# Designing an antibody Fv against a fungal peptidylprolyl isomerase

The target is a fungal peptidylprolyl isomerase: MFRRTIPLGSLRISSHQTLLTRRFHASAFNMGVTKETIKAGDGVNFPKKGDSVTMHYVGTFTKDGGKFDSSRDRGQPFVTKIGVGQVIKGWDEGVPQMSLGEKAKLFITYDYAYGERGHPAGIPPKADLTFEVELLKIN

The starting Fv, numbered sequentially along each chain: VH: QVQLVQSGAEVKKPGASVKVSCKAFGYTFTYYYIHWVRQAPGQGLEWVGWINLKNGKTNYAQKFQGRVTMTRDTSISTAYMELSRLRSDDTAVYYCARSNTEYLVPLYFDYWGQGTMVTVSS VL: DIQMTQSPSSVSASVGDRVTIACRASQSINKALNWYQQRPGKAPQLLIYAASILQSGVPSRFSGSGSGTDFTLTINSLQPEDFATYYCQQSDANPFTFGGGTKLEIK

The predicted pose of the binder on its target:
């Protein structure tokens, strides 16, 4: 199929398929959080800034998959306001992208997590984190 | 219904050791940390350290390294702090306090024991 | 170690007044700042955690604000039971550290 988007004189694109190989550099999106949906939510009800969300989560180190925290291990959902700085930035930006009932992975770079210093209970400096999260309730 | 109950007051001589207990009620003991905080008469609060009740890992303030040991017995939901080589300036009320373990929010001490007075006098 | 500087060291105020207490960290602690109330002869009690989140059961006349290095506890419409010493405490790094306290005396 031929796509007519832009004259190709300044791009090294063959007429076959190379047009679609130019992706955003992952690092431009890795300045924050990336969401990968595991189970779709309702697609309608999304948390807004200041909403109370009820979540389950499992937190792992992105580098090696080691678990550092889990609400599921405690058997009790975690409740927080979202979008207002009560949790790490990666949650504040990632969770509003989830609809009610959604289960997802959030891949969070360290600057959207615990940064240069880490967390005193055992997150090292500059740790990228992965959260498997489930949005159980909004308000 | 969450409650931390500490052992009774202690009077010790310099050079001795003291072991203070903190028994937890009304919650799952191993889901939280226990911190120890002391307060000398008329003074402010001073953090001694914490213990992870699930795995026994500890972190102590530098000034107590080598003199403090924090332990727990999960079968009776009890945390302990032992301070050795006591000096007169260790005279204080020693509190245990429970903290959350959720990494998503900062740690905070939501329930405190009643305190244990430790007096060190020659 | 992160030093916490609390001011004033004491304040006298009347019932109904608004009182503010300041807490400054020697380096950024983001929002990892807690406030405790200690009445004479009693254990401390948590008022506010994560700079601004009110603990369950704490009256709404208490509020907290700030981020980074500068934090404030505010008591609106001071009540007789608010006579106590107030401590800020950072939990961003070991060792956890407390401010020196602010003694609030009710006239």
């Amino acid at each position: 199929m031929f796509r007519r988007t832009i004259p190709l004189g300044s791009l090294r694109i063959s007429s076959h398929q190379t047009l679609l190989t130019r992706r955003f550099h992952a690092s431009a999106f890795n300045m924050g959080v990336t969401k990968e949906t595991i189970k779709a939510g309702d697609g309608v009800n999304f948390p807004k800034k200041g909403d109370s969300v009820t979540m389950h989560y499992v937190g792992t180190f992105t580098k090696d998959g080691g678990k550092f925290d889990s609400s599921r291990d405690r058997g009790q959902p975690f409740v927080t306001k979202i979008g207002v700085g009560q949790v790490i930035k990666g949650w504040d930006e990632g969770v509003p992208q989830m609809s009610l009932g959604e289960k997802a992975k959030l891949f969070i770079t360290y600057d959207y997590a615990y940064g240069e210093r880490g967390h005193p209970a055992g997150i090292p400096p500059k740790a990228d984190l992965t959260f498997e999260v489930e949005l159980l309730k909004i308000n | 219904q969450v409650q931390l109950v500490q052992s009774g007051a202690e009077v010790k001589k310099p050079g001795a050791s003291v072991k203070v207990s903190c028994k937890a009620f009304g919650y799952t003991f191993t889901y939280y940390y226990i911190h120890w905080v002391r307060q000398a008469p008329g003074q402010g609060l001073e953090w001694v350290g914490w213990i992870n009740l699930k795995n026994g890992k500890t972190n102590y303030a530098q000034k107590f390294q080598g003199r403090v040991t924090m332990t727990r017995d999960t079968s009776i939901s009890t945390a302990y702090m032992e301070l050795s080589r006591l000096r007169s300036d260790d005279t204080a009320v020693y509190y245990c306090a429970r903290s959350n373990t959720e990494y998503l929010v900062p740690l905070y001490f939501d329930y405190w024991g009643q305190g244990t007075m430790v007096t060190v006098s020659s | 170690d992160i030093q916490m500087t609390q001011s004033p060291s004491s304040v006298s105020a009347s019932v109904g007044d608004r009182v503010t207490i300041a807490c400054r960290a020697s380096q950024s602690i983001n929002k990892a700042l807690n406030w405790y109330q200690q009445r004479p002869g009693k254990a401390p009690q948590l008022l506010i955690y994560a700079a601004s989140i009110l603990q369950s059961g704490v009256p709404s006349r208490f509020s907290g604000s700030g981020s980074g290095t500068d934090f404030t506890l505010t008591i609106n419409s001071l009540q007789p039971e608010d006579f106590a010493t107030y401590y800020c405490q950072q939990s961003d790094a070991n060792p956890f550290t407390f401010g020196g306290g602010t003694k609030l005396e009710i006239k």

All structures and changes in binding here come from computation rather than experiment.

1. Problem: Is heavy-chain Y33L/L104D a predicted gain or loss against the starting design, our incumbent? Solution: Seemingly a large loss. In the incumbent, heavy-chain Y33 rests on target A121, while heavy-chain L104, in CDR-H3, fills a pocket lined by target Y57, F78, V87, I88, W91 and F131. The variant cannot be placed reliably. Burying a charge in that oily pocket is probably costly, though losing the tyrosine may also matter.

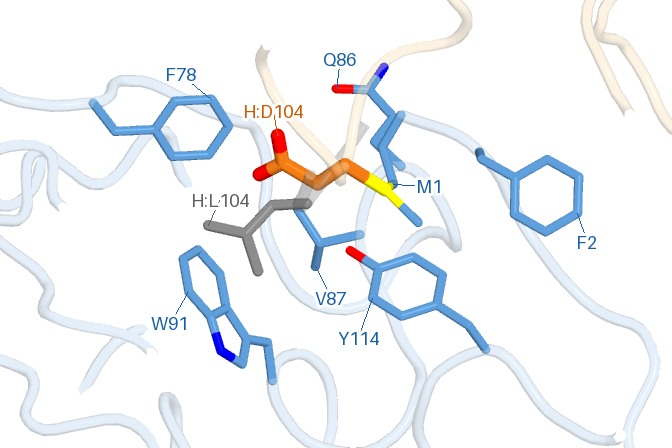
Heavy-chain L104D with target F78, V87, W91 and Y114, showing the old side chain in gray, the new in orange and target residues in blue. Throughout, dashed lines are the polar contacts of just the one model drawn; the text counts only contacts that most of the models share.

2. Problem: Does heavy-chain W50E compromise predicted binding relative to the incumbent? Solution: Yes, severely. This CDR-H2 tryptophan only grazes target P120 and A121, and the variant's position is uncertain, so contacts explain little. The large ring may support the surrounding binding loops in a way glutamate cannot.

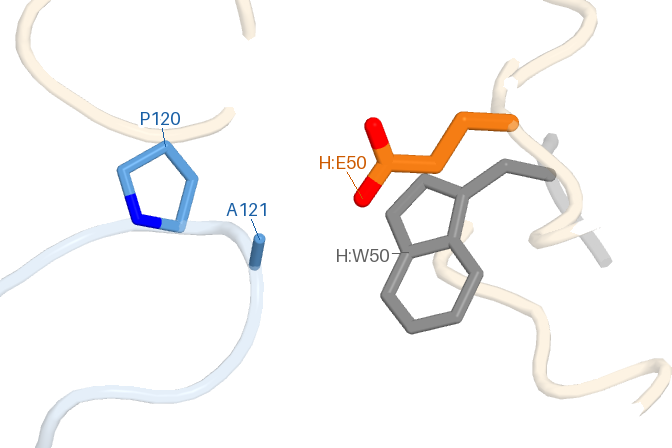
Heavy-chain W50E with target P120 and A121.

3. Problem: Is heavy-chain Y103S/L104Y predicted to bind more strongly than the incumbent? Solution: No, more weakly. Serine adds a hydrogen bond to target D69 but gives up the old ring's contacts with H119, A121 and I123. Next door, the new tyrosine keeps target Y57, F78 and W91 but loses V87, I88 and F131. Poorer packing at either site could account for the decline.

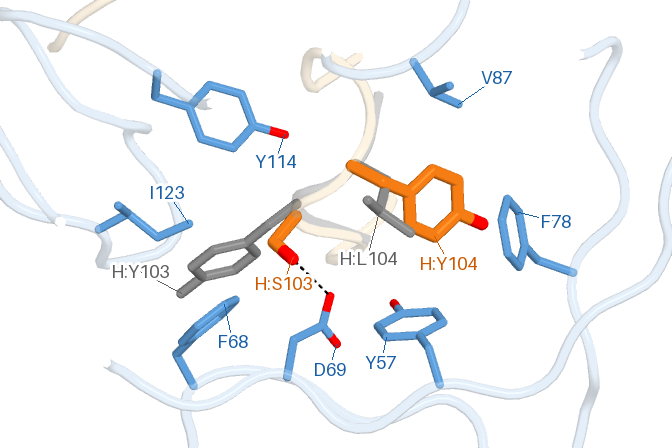
Heavy-chain Y103S/L104Y with target Y57, F68, D69, F78 and I123.

4. Problem: True or false: heavy-chain T101E/L104S with light-chain N94L changes predicted binding very little. Solution: False; it deteriorates. In the incumbent, heavy-chain T101 brushes target D69 and R74, and light-chain N94 hydrogen-bonds to the backbone of target P120. No dependable structure emerges for the variant. Leucine's side chain cannot make that bond, and serine probably underfills the hydrophobic pocket, but the effects cannot be separated.

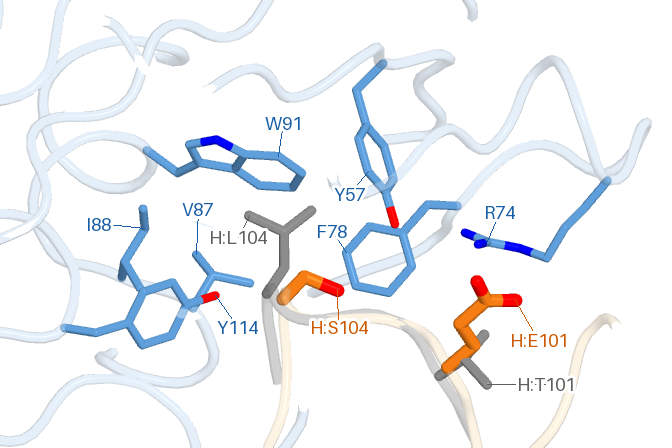
Heavy-chain T101E/L104S with target Y57, R74, F78 and W91.

5. Problem: Does heavy-chain L107M strengthen the binder's modelled hold on the target? Solution: Yes, it does, and the variant becomes the incumbent. The contacts do not show why: this CDR-H3 leucine sits against target H119, whereas methionine only skims H119 and A121. A flexible, unbranched side chain may let the loop settle more comfortably.

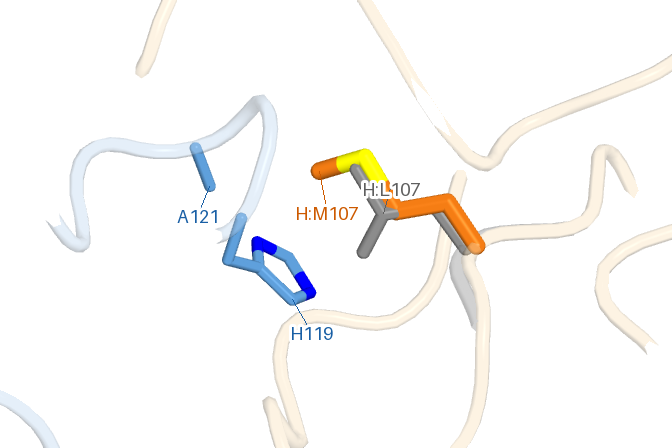
Heavy-chain L107M with target H119 and A121.

6. Problem: The claim is that heavy-chain Y31N/Y103K/V105G makes a better predicted binder than the incumbent. Agree or disagree? Solution: Agree; it is predicted to bind far better, and all three substitutions carry forward. In CDR-H1, asparagine keeps the contact with target R74 and adds hydrogen bonds to its backbone and to Q76. Lysine retains most of the old tyrosine's packing, bonds to the backbone of target F68 and brings a positive charge near D69. Glycine gives up valine's contact with target F78 but forms backbone hydrogen bonds to Y114 and H119, while heavy-chain L104 trades packing against target I88 for a backbone bond to it. The loop may be seating more snugly, though no single substitution can take the credit.

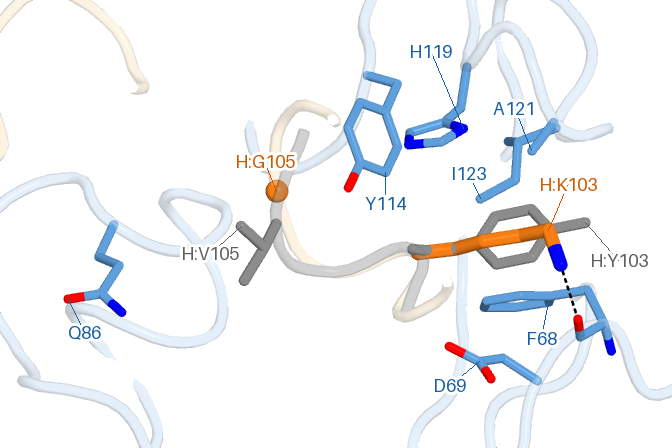
Heavy-chain Y103K/V105G with target F68, D69, Y114 and H119.

7. Problem: Would you call heavy-chain L104F a gain or a loss for predicted binding? Solution: Seemingly a large loss. Phenylalanine touches the same pocket residues as leucine and adds packing against target I88. However, heavy-chain K103 loses its backbone bond to target Y114, and heavy-chain T101 no longer rests on target R74. The bulkier ring may fit only by displacing the loop around it.

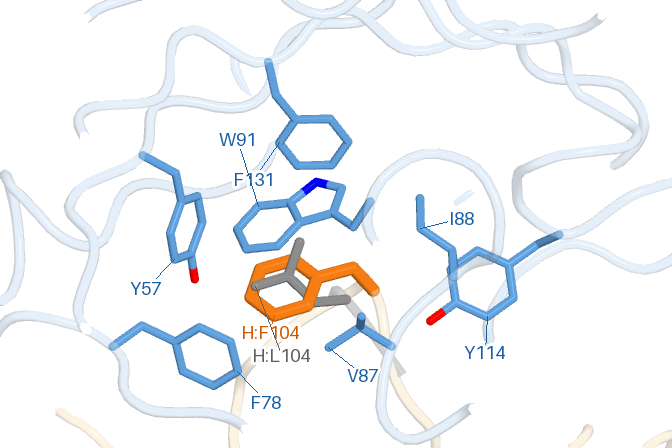
Heavy-chain L104F with target Y57, F78, I88, W91 and F131.

8. Problem: Does heavy-chain Y33E/K103E with light-chain D92E compromise predicted binding? Solution: Yes, greatly. In the incumbent, heavy-chain Y33 meets target A121, heavy-chain K103 lies against target D69, and light-chain D92 forms a salt bridge with target R117. The variant's contacts are too uncertain to read. Repulsion between heavy-chain E103 and target D69 is plausible, but the other substitutions may contribute.

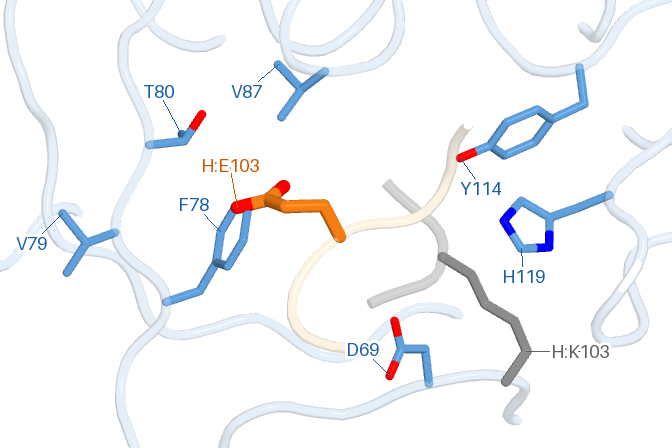
Heavy-chain K103E, overlaid on the earlier design's pose, with target D69, F78, Y114 and H119.

9. Problem: Is heavy-chain E102R with light-chain I29V a stronger predicted binder than the incumbent? Solution: No, about equivalent, so the incumbent stays. Arginine keeps glutamate's contact with target F78 and adds R74, while valine, like isoleucine, hardly reaches target R117. Light-chain Q27 gains a hydrogen bond to target R117, but heavy-chain K103 loses its bond to target F68. Such exchanges may cancel out.

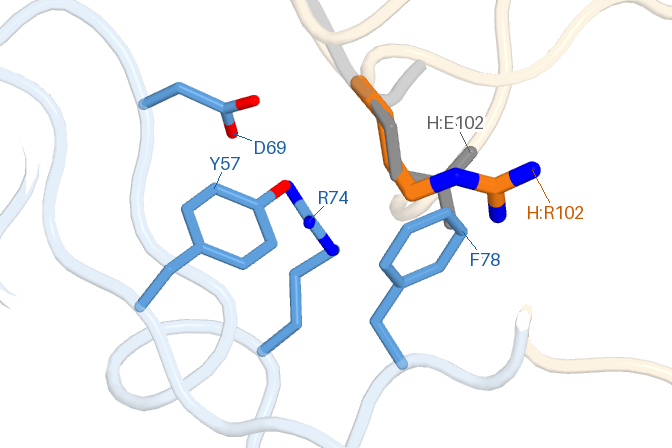
Heavy-chain E102R with target Y57, D69, R74 and F78.

10. Problem: True or false: heavy-chain K103D with light-chain I29W/Y49L leaves predicted binding nearly unchanged. Solution: False; it worsens. Aspartate puts a negative charge beside target D69 and loses the contacts with A121 and Y114. Tryptophan leans more fully on target R117, but light-chain S28 loses its bond there. In the framework, leucine still touches target Q86 without tyrosine's hydrogen bond. Repulsion and lost bonds are both likely costs.

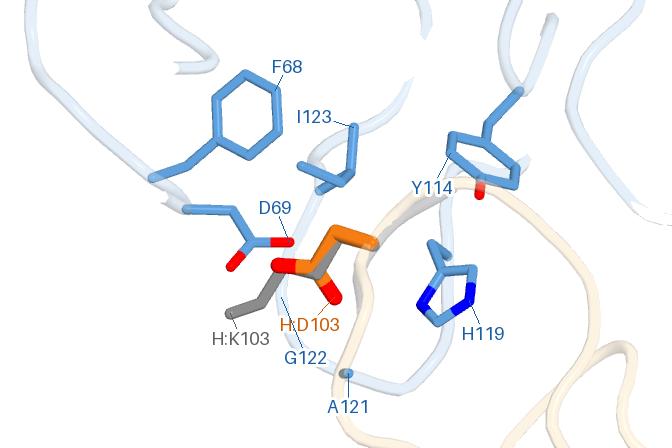
Heavy-chain K103D with target F68, D69, Y114 and I123.

11. Problem: Does heavy-chain L104G/G105L with light-chain S28Y strengthen the modelled grip on the target? Solution: No, predicted binding gets much weaker. Glycine keeps the backbone bond to target Y114 but has no side chain to fill the pocket. The relocated leucine reaches only target F78 among the pocket residues, and its position loses a bond to Y114. Tyrosine preserves serine's backbone bond to target R117, leaving the vacated pocket as the likeliest cause.

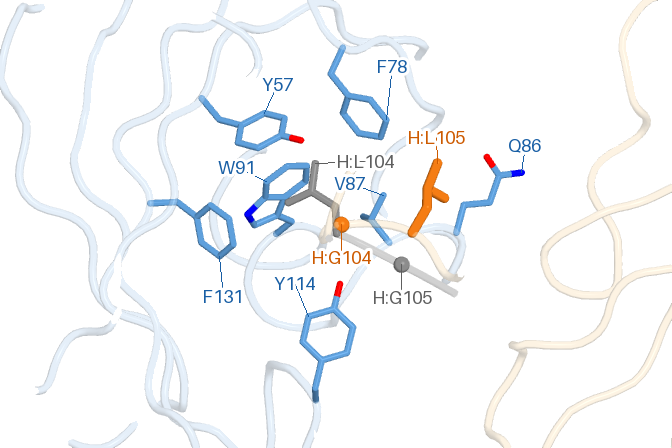
Heavy-chain L104G/G105L with target Y57, F78, W91, Y114 and F131.

12. Problem: The claim is that light-chain I29V/K31R makes a better predicted binder than the incumbent. Agree or disagree? Solution: Agree; it is predicted to bind better and becomes the incumbent. In CDR-L1, arginine lightly touches target V84 and G85, where lysine has no consistent contact, and valine still only grazes target R117. Light-chain Q27 gains a hydrogen bond to R117, as it does in trial 9 without a net benefit. Arginine's reach may help, but these faint contacts do not settle the cause.

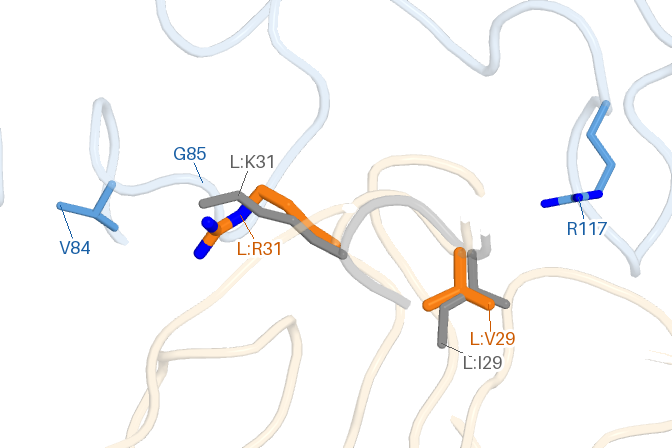
Light-chain I29V/K31R with target V84, G85 and R117.

13. Problem: Is heavy-chain N31D a gain or a loss for predicted binding? Solution: Seemingly neither, so asparagine stays. Aspartate remains against target R74 but loses the hydrogen bond to its backbone. Attraction to the arginine's positive charge might compensate, although no salt bridge appears.

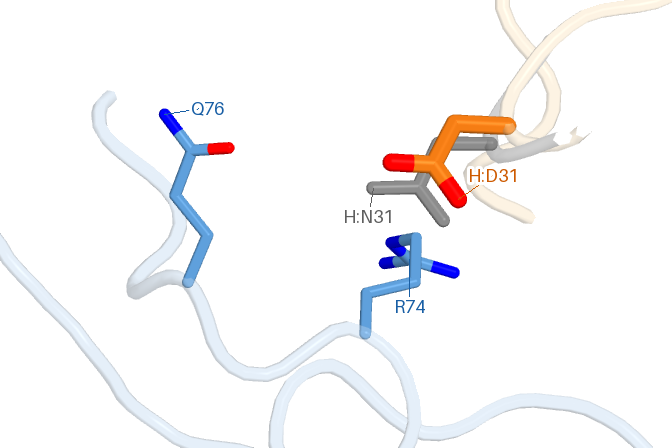
Heavy-chain N31D with target R74 and Q76.

14. Problem: Does heavy-chain K103P compromise predicted binding relative to the incumbent? Solution: Yes, by a wide margin. Proline keeps contact with target F68, D69 and I123 and trades A121 for H119, but the backbone hydrogen bond to D69 disappears. Proline has no backbone NH to donate, lacks lysine's charge and constrains the loop, any of which could hurt.

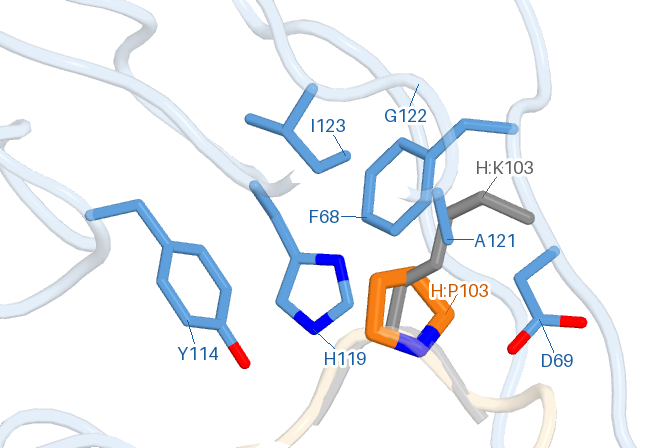
Heavy-chain K103P with target F68, D69, H119, A121 and I123.

The best design combines heavy-chain Y31N/Y103K/V105G/L107M with light-chain I29V/K31R. Its interface is modelled with confidence, and it is predicted to bind far better than the start.

Its sequence: VH: QVQLVQSGAEVKKPGASVKVSCKAFGYTFTNYYIHWVRQAPGQGLEWVGWINLKNGKTNYAQKFQGRVTMTRDTSISTAYMELSRLRSDDTAVYYCARSNTEKLGPMYFDYWGQGTMVTVSS VL: DIQMTQSPSSVSASVGDRVTIACRASQSVNRALNWYQQRPGKAPQLLIYAASILQSGVPSRFSGSGSGTDFTLTINSLQPEDFATYYCQQSDANPFTFGGGTKLEIK

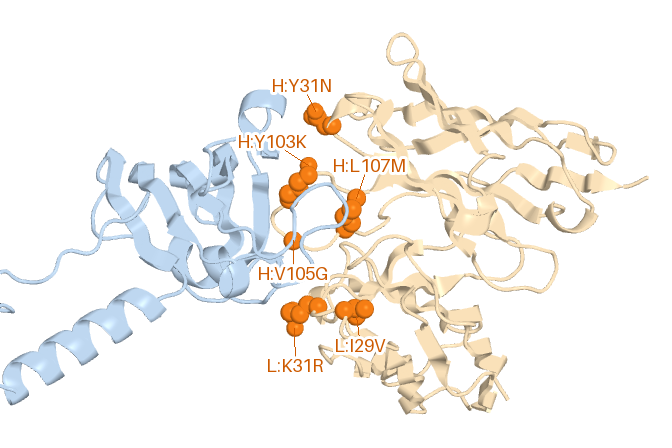
The whole final complex, with the target in pale blue, the binder in pale orange and side chains that differ from the start as orange spheres.

The predictions favor a binder anchored by CDR-H3, with leucine at heavy-chain 104 filling the target's pocket of Y57, F78, W91 and F131. On either side, they favor lysine at heavy-chain 103, near target D69, and glycine at 105, whose backbone bonds to target Y114 and H119. Those two are supported as a package with heavy-chain N31, where aspartate does about as well against target R74. Methionine is preferred to leucine at heavy-chain 107.

Around this core, light-chain Q27, S28 and D92 offer polar partners to target R117, light-chain Y49 and I53 meet target Q86, and light-chain N94 and F96 meet target P120. Light-chain V29 and R31 are favored as a pair.

The clearest things to avoid are heavy-chain L104F, K103P and W50E, each a large predicted loss alone. Variants with an acid or serine at heavy-chain 103, or with aspartate, serine, glycine or tyrosine at 104, also fare worse, though always alongside other substitutions.